The target is a DCC1-like thiol-disulfide oxidoreductase family protein from Gammaproteobacteria, and the binder is a nanobody, numbered sequentially along its chain.

Target sequence: MTQQNNQTKVFFDGRCYICATEIAKLKERSTDLRFINIHAFKHLPKPKEVLLKQLYVQLPNNRWLLGLDANIYMWRNCGKIMLADFFSLPIIYPIAKKVYAWWANRRFNKLYQKLH

Starting binder sequence: QVQLVESGGGLVQAGDSLRLSCAASGRTSLVYRMGWFRQAPGKERERVASILLNPGLEDYADSVKGRFTISRDNAKRTLYLQMNTLKPEDTAVYYCAARAFGGKLYWGQGTQVTVSS

Every structure and every outcome described here was computed by a model; none was measured in a laboratory.

### Step 1: R33→S, N54→Y, F101→L

Three binder loops changed at once. In CDR1, R33 sat near the target's R76, positive beside positive. In CDR2, N54 held the target's S88 with two hydrogen bonds, one from its own backbone and one from its side chain to the backbone of S88, and it also packed against S88 and Y93. In CDR3, F101 packed against the target's F86 and L89.

The result was inferior by the score, so the starting design remained the working design. S33 made no steady contact. Y54 kept the backbone hydrogen bond and added packing against P90, but the side-chain bond to S88 was gone. L101 reached only L89, and the binder's E58 lost its salt bridge with the target's R63. The lost polar contacts and the smaller side chain at 101 probably outweighed the gain at P90, though the three changes cannot be separated.

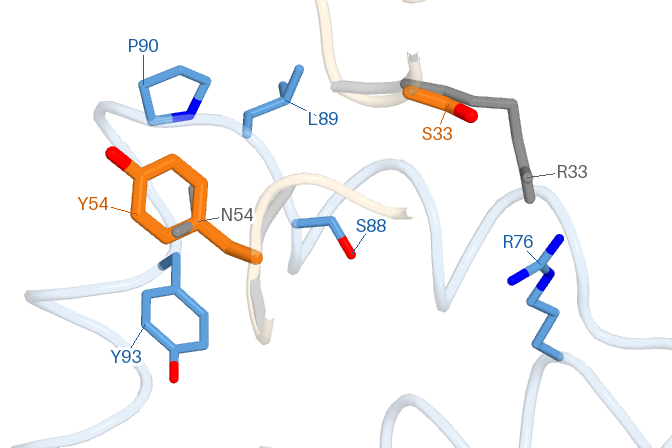
N54→Y and R33→S, with old side chains in gray, new ones in orange and the target's R76, S88, L89, P90 and Y93 in blue. Dashes in these pictures mark polar contacts in a single prediction; only those that persist from model to model count as bonds in the text.

### Step 2: R33→I, N54→D, F101→L

The same three positions changed again, from the same starting contacts: R33 near the target's R76, N54 bonded to S88, and F101 against F86 and L89. This time position 33 became greasy and position 54 acidic.

The model rated this variant far less likely to bind, and the working design stood. It offered no placement reliable enough to read new contacts from. D54 had replaced a neutral amide with a negative charge, which may have suited the S88 site poorly, but nothing isolates that change.

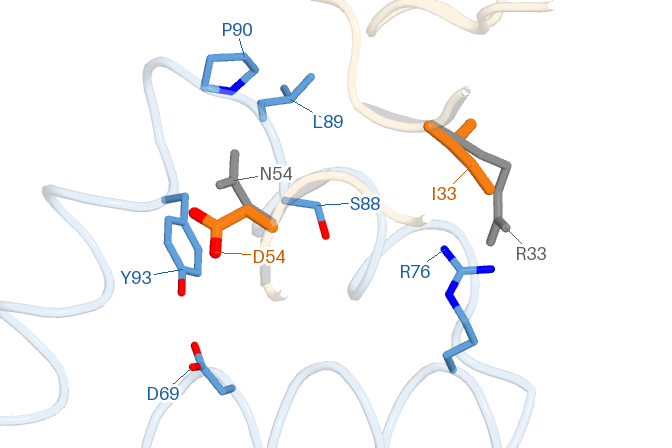
N54→D and R33→I, laid onto the earlier design's pose, near the target's D69, R76, S88, L89, P90 and Y93.

### Step 3: L30→I, R33→D, F101→W

In CDR1, L30 only grazed the target's L89, while R33 again faced R76. F101, in CDR3, rested on F86 and L89.

By the score this was far inferior, and the working design was unchanged. The modelled position was too uncertain to give contacts. An acid at 33 should have suited the positive R76, so charge there does not explain the drop; the larger W101 may have been too bulky for the space F101 had filled.

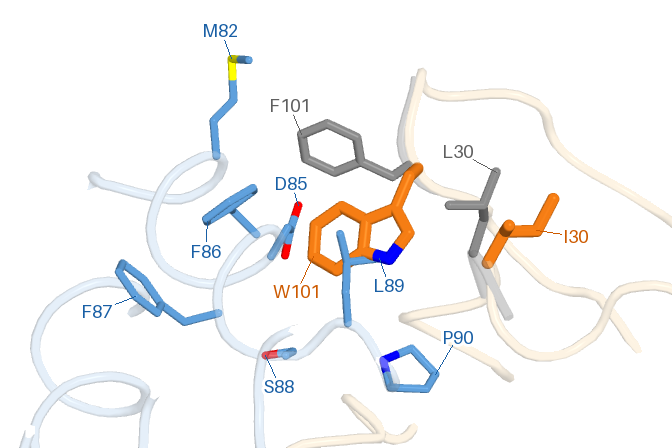
F101→W and L30→I, laid onto the earlier design's pose, near the target's M82, D85, F86, F87, S88, L89 and P90.

### Step 4: S29→L, L30→F, L52→S

S29 and L30 are CDR1 neighbors at the edge of the interface: S29 lightly touched the target's P90 and I91, and L30 touched L89. In CDR2, L52 packed against R76 and S88.

The model judged the variant less likely to bind, so it was not carried forward. Its contacts could not be read with confidence. S52 was smaller and more polar than leucine, so lost packing is a possible cause, but an unproven one.

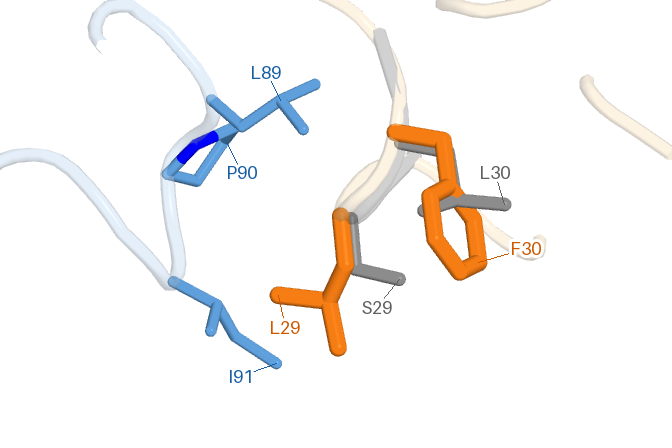
S29→L and L30→F near the target's L89, P90 and I91.

### Step 5: S29→F, Y32→V, K104→I

S29 still had only its light touch on the target's P90 and I91. Y32, also in CDR1, hydrogen-bonded to D85 and packed against D85, S88 and L89. K104, in CDR3, had no steady contact with the target.

This version was superior by the score and became the working design. F29 now also brushed L89. V32 gave up the hydrogen bond but kept all three packing contacts. The unchanged F101 gained packing against M82 and D85, while L52 lost S88. More nonpolar surface near L89 and P90 may have helped; the separate contributions remain unknown.

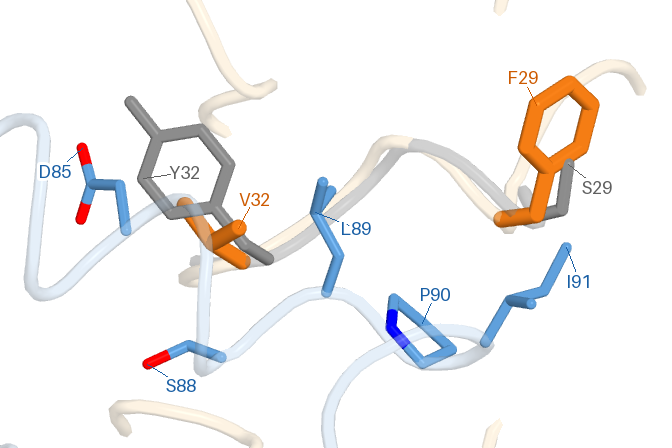
Y32→V and S29→F near the target's D85, S88, L89, P90 and I91.

### Step 6: F29→L, F101→Y

F29 lightly touched the target's L89, P90 and I91. F101 now packed against M82, D85, F86 and L89.

The variant was far less likely to bind, by the model, and the working design was kept. No dependable contacts emerged. Tyrosine has a polar hydroxyl that phenylalanine lacks, which may have been unwelcome among M82, F86 and L89, but the change at 29 came with it.

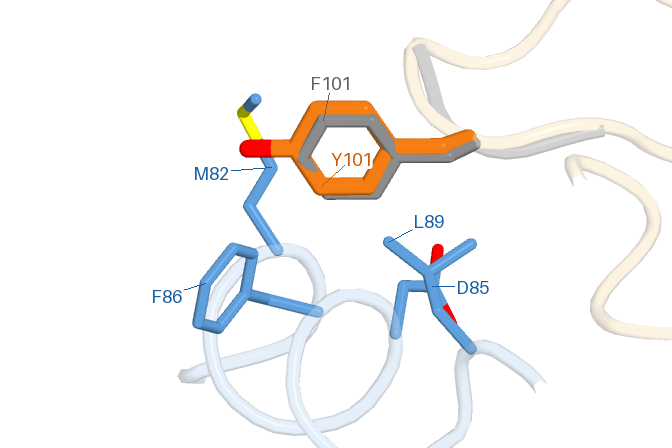
F101→Y near the target's M82, D85, F86 and L89.

### Step 7: L52→Q, N54→Q, F101→N

L52 packed against the target's R76, N54 kept its two hydrogen bonds to S88 and its packing against S88 and Y93, and F101 covered M82, D85, F86 and L89.

Far inferior by the score, this combination was dropped. Its contacts were too uncertain to describe. Two nonpolar side chains had become polar, so weaker packing is the likeliest reason, particularly where N101 replaced an aromatic ring.

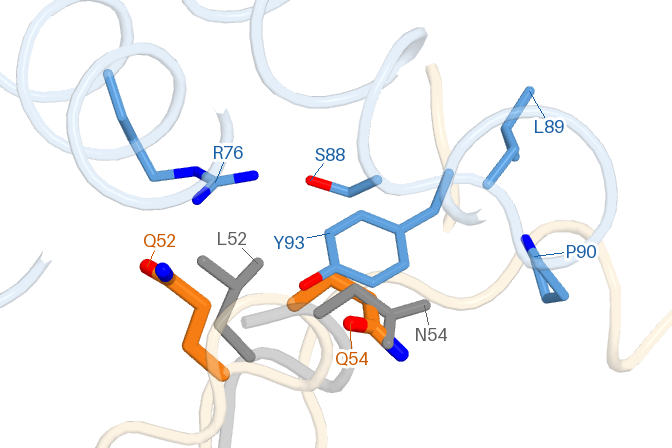
N54→Q and L52→Q near the target's R76, S88, L89, P90 and Y93.

### Step 8: L30→I, G56→T, G103→S

L30 grazed the target's L89. In CDR2, the backbone of G56 hydrogen-bonded to R63. G103, in CDR3, made no steady contact.

The model found this version more likely to bind, and it became the working design. I30 still only grazed L89, T56 lightly touched R63 without the earlier hydrogen bond, and S103 stayed clear of the target. These contacts do not explain the gain.

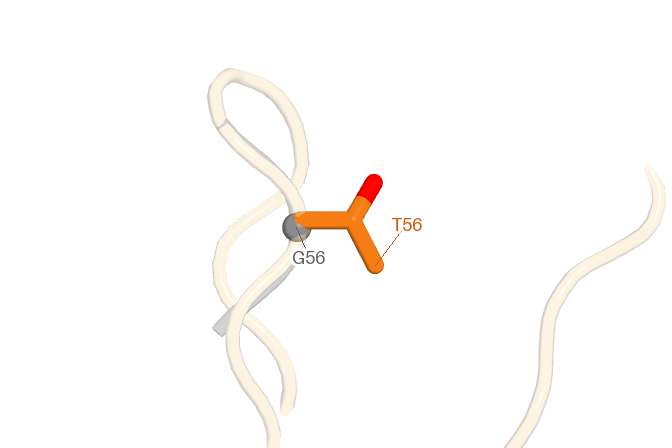
G56→T, with no target residue close enough to be drawn.

### Step 9: N54→E, P55→Q, F101→Y

N54 was bonded to the target's S88 and packed against S88 and Y93. Its CDR2 neighbor P55 packed against D69 and I72, and F101 against M82, D85, F86 and L89.

By the score, the outcome was far inferior, and the working design remained. No trustworthy contacts could be assigned. E54 brought a negative charge and a longer side chain to a spot where a short, neutral amide had fitted, a plausible problem among three simultaneous changes.

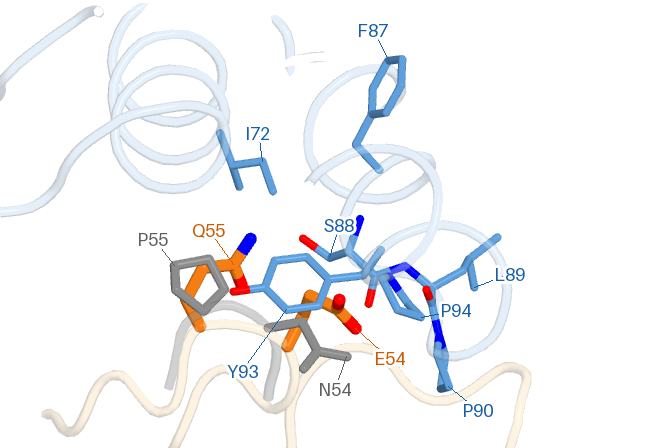
N54→E and P55→Q, laid onto the earlier design's pose, near the target's I72, F87, S88, L89, P90, Y93 and P94.

### Step 10: I30→L, L52→A

I30 had its slight touch on the target's L89, and L52 packed against R76.

The score hardly moved, so the working design stayed as it was. L30 touched L89 just as lightly, while A52 made no steady contact. The packing of L52 against R76 therefore seems to have mattered little, unless the change at 30 masked its loss.

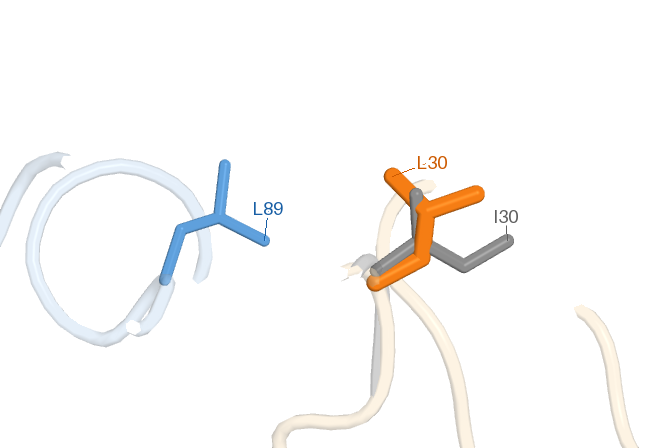
I30→L near the target's L89.

### Step 11: F29→Y, L57→Y, R99→M

F29 lightly touched the target's L89 and P90. L57, in CDR2, packed against L65 and Y73. R99, in CDR3, formed a salt bridge with D85 but also lay near the like-charged R76.

The model considered this far less likely to bind, and nothing was carried forward. The new contacts could not be resolved. Y57 was larger and more polar than leucine, and may have fitted poorly beside L65 and Y73; the loss of charge at 99 cannot be ruled in or out.

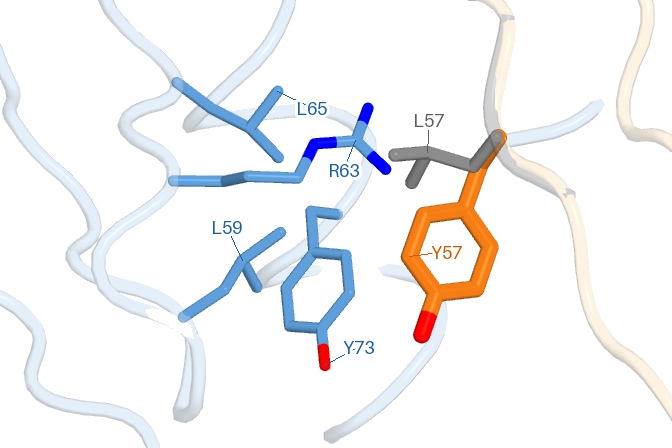
L57→Y, laid onto the earlier design's pose, near the target's L59, R63, L65 and Y73.

### Step 12: R33→Y, P55→K

R33 stood close to the target's R76, and P55 packed against D69 and I72.

This was far inferior by the score, leaving the working design in place. The predicted arrangement was too unsure to interpret. K55 could in principle have attracted the negative D69, so charge does not account for the result; a long, charged chain may simply have replaced compact proline badly beside I72.

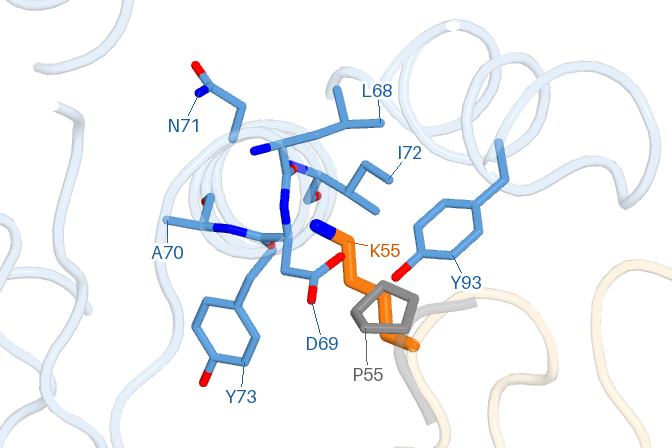
P55→K, laid onto the earlier design's pose, near the target's L68, D69, A70, N71, I72, Y73 and Y93.

### Step 13: V31→P, T56→V, F101→I

V31, in CDR1, just touched the target's P90, and T56 just touched R63. F101 packed against M82, D85, F86 and L89.

The variant was far less likely to bind, by the model, and was set aside. P31 made no steady contact, and V56 touched R63 as lightly as before. I101 kept D85 and L89 but lost M82 and F86. I30 gained P90, while V32 lost S88. The smaller, non-aromatic side chain at 101 probably covered too little of the target.

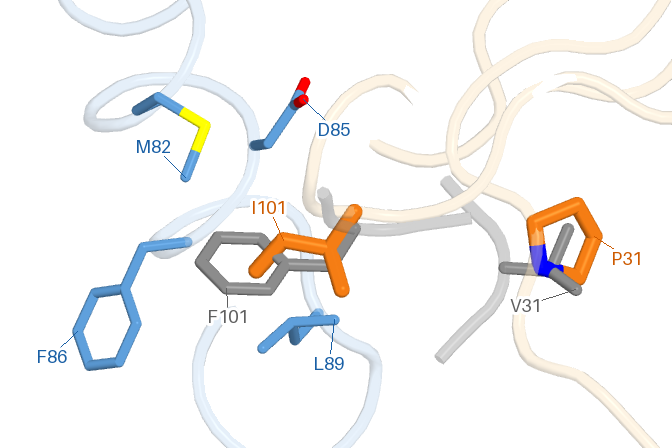
F101→I and V31→P near the target's M82, D85, F86 and L89.

### Step 14: P55→I, R99→V, F101→L

P55 packed against the target's D69 and I72, R99 paired with D85 while lying near R76, and F101 covered M82, D85, F86 and L89.

The score placed this far below the working design, which was retained. I55 gained a backbone hydrogen bond to R63 and packing against Y93, but lost I72. V99 had no steady contact, and L101 lost M82. Nearby, N54 lost its backbone bond to S88 and its packing there, and L57 lost L65. The broad loss of CDR2 contacts fits the result, though no single change can be blamed.

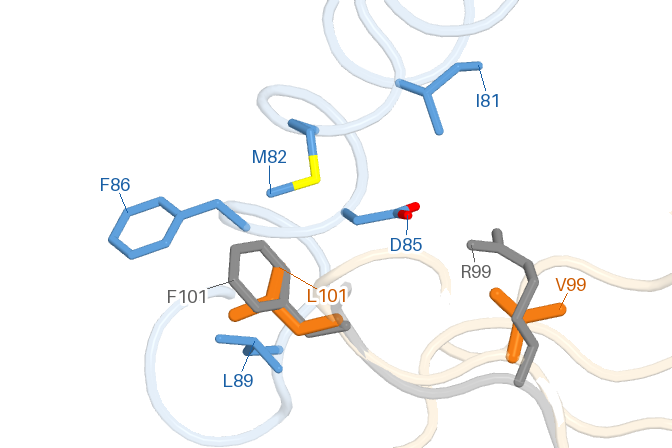
F101→L and R99→V near the target's I81, M82, D85, F86 and L89.

### Step 15: I30→F, N54→Y, L57→M

I30 grazed the target's L89, N54 held S88 through both hydrogen bonds and packed against S88 and Y93, and L57 packed against L65 and Y73.

This was inferior by the score, and the working design did not change. F30 still only grazed L89, and M57 kept both of its predecessor's contacts. Y54 kept its backbone bond and gained P90, and P55 gained Y93. The clearest loss was the side-chain hydrogen bond from position 54 to S88, a likely contributor.

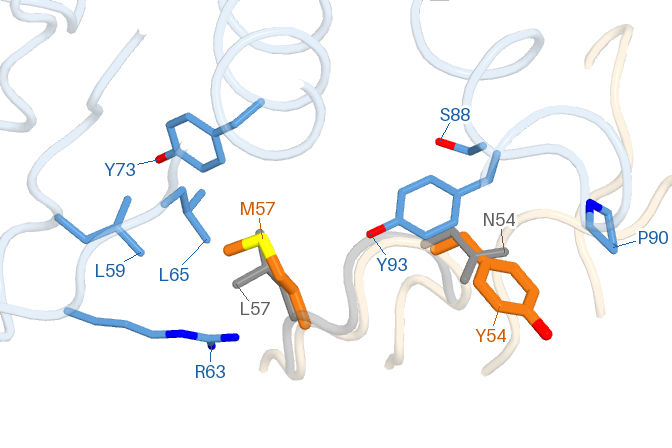
N54→Y and L57→M near the target's L59, R63, L65, Y73, S88, P90 and Y93.

### Step 16: R33→S, R99→L

Both arginines lay near the target's positively charged R76. R99 also had a salt bridge with D85.

The model rated the pair of changes more likely to bind, and the result became the working design. Neither S33 nor L99 made steady contact. F101 gained a backbone hydrogen bond to D85, while V32 lost S88. Relief from repulsion around R76 may have outweighed the lost salt bridge, but the two changes were not tested apart.

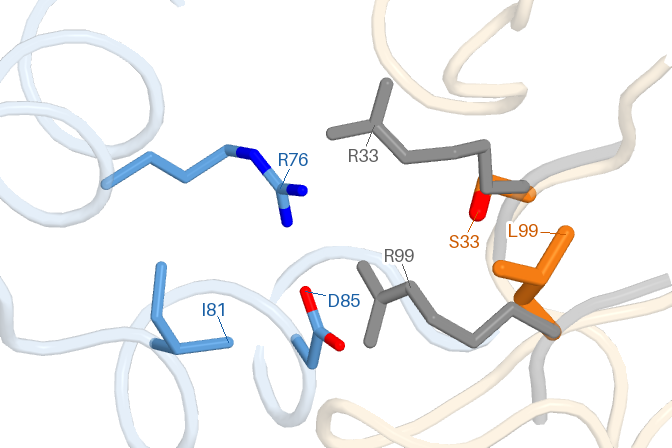
R99→L and R33→S near the target's R76, I81 and D85.

### Step 17: L52→F, N54→Q, L57→I

L52 packed against the target's R76, N54 had its paired hydrogen bonds to S88 plus packing against S88 and Y93, and L57 rested on L65 and Y73.

By the model, this was less likely to bind, so the working design was kept. F52 still packed against R76. Q54 retained its backbone bond to S88 and found a new hydrogen bond to Y93, but lost the side-chain bond and packing at S88. I57 lost L65, which P55 picked up. The longer amide at 54 may have been a poorer match for S88.

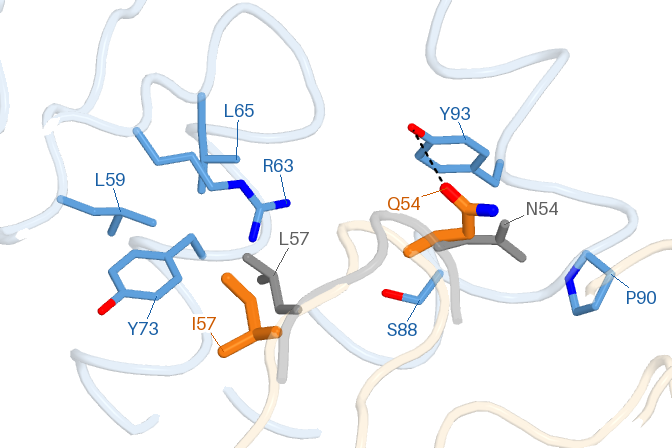
N54→Q and L57→I near the target's L59, R63, L65, Y73, S88, P90 and Y93.

### Step 18: L52→F, T56→Q, F101→Y

L52 packed against the target's R76. The backbone of T56 now hydrogen-bonded to R63, and F101 combined packing against M82, D85, F86 and L89 with its backbone bond to D85.

The outcome was inferior by the score, and the working design stood. F52 and Q56 preserved the contacts of the residues they replaced, and V32 gained S88. Y101, however, lost both M82 and the backbone bond to D85. Its added polarity may have suited this nonpolar patch less well.

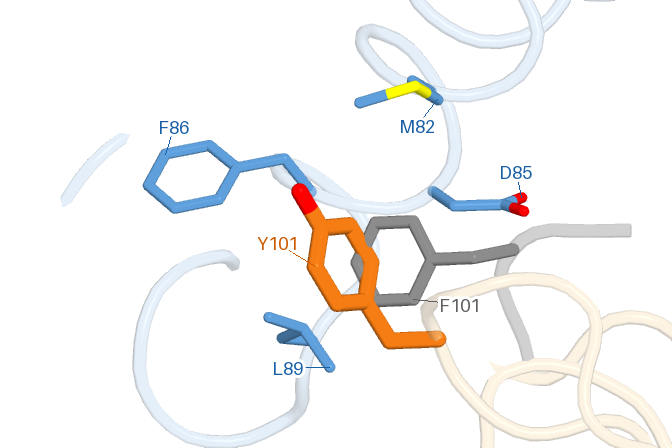
F101→Y near the target's M82, D85, F86 and L89.

### Step 19: P55→I, T56→D, F101→Y

P55 packed against the target's D69, I72 and Y93, T56 had its backbone bond to R63, and F101 kept its packing and its bond to D85.

The variant was far less likely to bind, by the model, and was not adopted. Its contacts were too uncertain to read. D56 might have been expected to suit the positive R63, so simple charge matching does not explain the outcome.

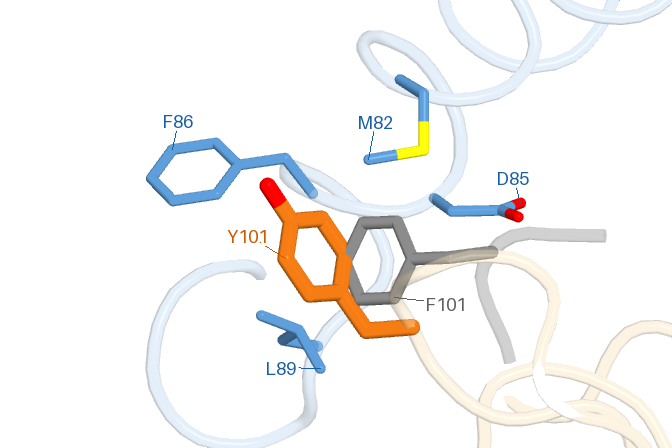
F101→Y near the target's M82, D85, F86 and L89.

### The final design

The best design was the one reached at step 16, far superior to the start by the score.

Final binder sequence: QVQLVESGGGLVQAGDSLRLSCAASGRTFIVVSMGWFRQAPGKERERVASILLNPTLEDYADSVKGRFTISRDNAKRTLYLQMNTLKPEDTAVYYCAALAFGSILYWGQGTQVTVSS

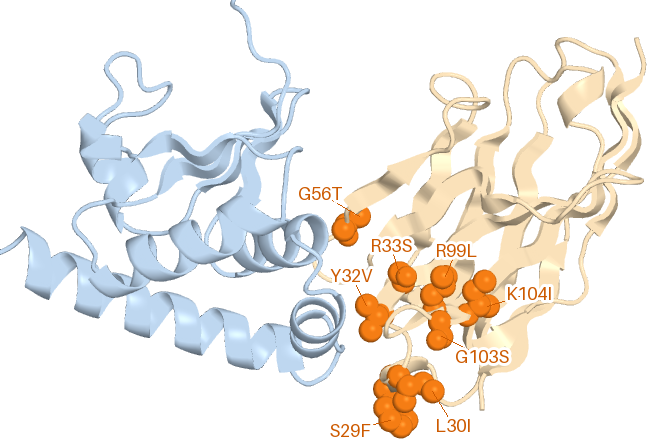
The whole final complex, with the target in pale blue, the binder in pale orange and the side chains that differ from the start as orange spheres.

### What this target wants from a binder

The predictions favor a phenylalanine at 101, set against the target's M82, D85, F86 and L89. Leucine, isoleucine, tyrosine, tryptophan and asparagine all appeared in losing combinations, though never alone. They also favor asparagine at 54, whose short amide bonds to the backbone of S88; tyrosine, glutamine and the two acids did not improve on it.

Beside it, compact, nonpolar P55 is favored near D69, I72 and Y93, and leucine at 57 against L65 and Y73. E58 was never changed, and its salt bridge with R63 looks worth keeping. Position 52 seems more forgiving, since alanine there, alongside a change at 30, cost almost nothing.

In CDR1, the predictions favor nonpolar V32 against D85 and L89, and F29 nearby, though both arrived together. Near R76, they favor removing the positive charges at 33 and 99 as a pair, without showing that either removal suffices. What to avoid, on this evidence, is polar or undersized replacements at 101, longer or charged side chains at 54, and substitutions at P55. Matching a charge to the nearest target residue is not, by itself, a reliable guide.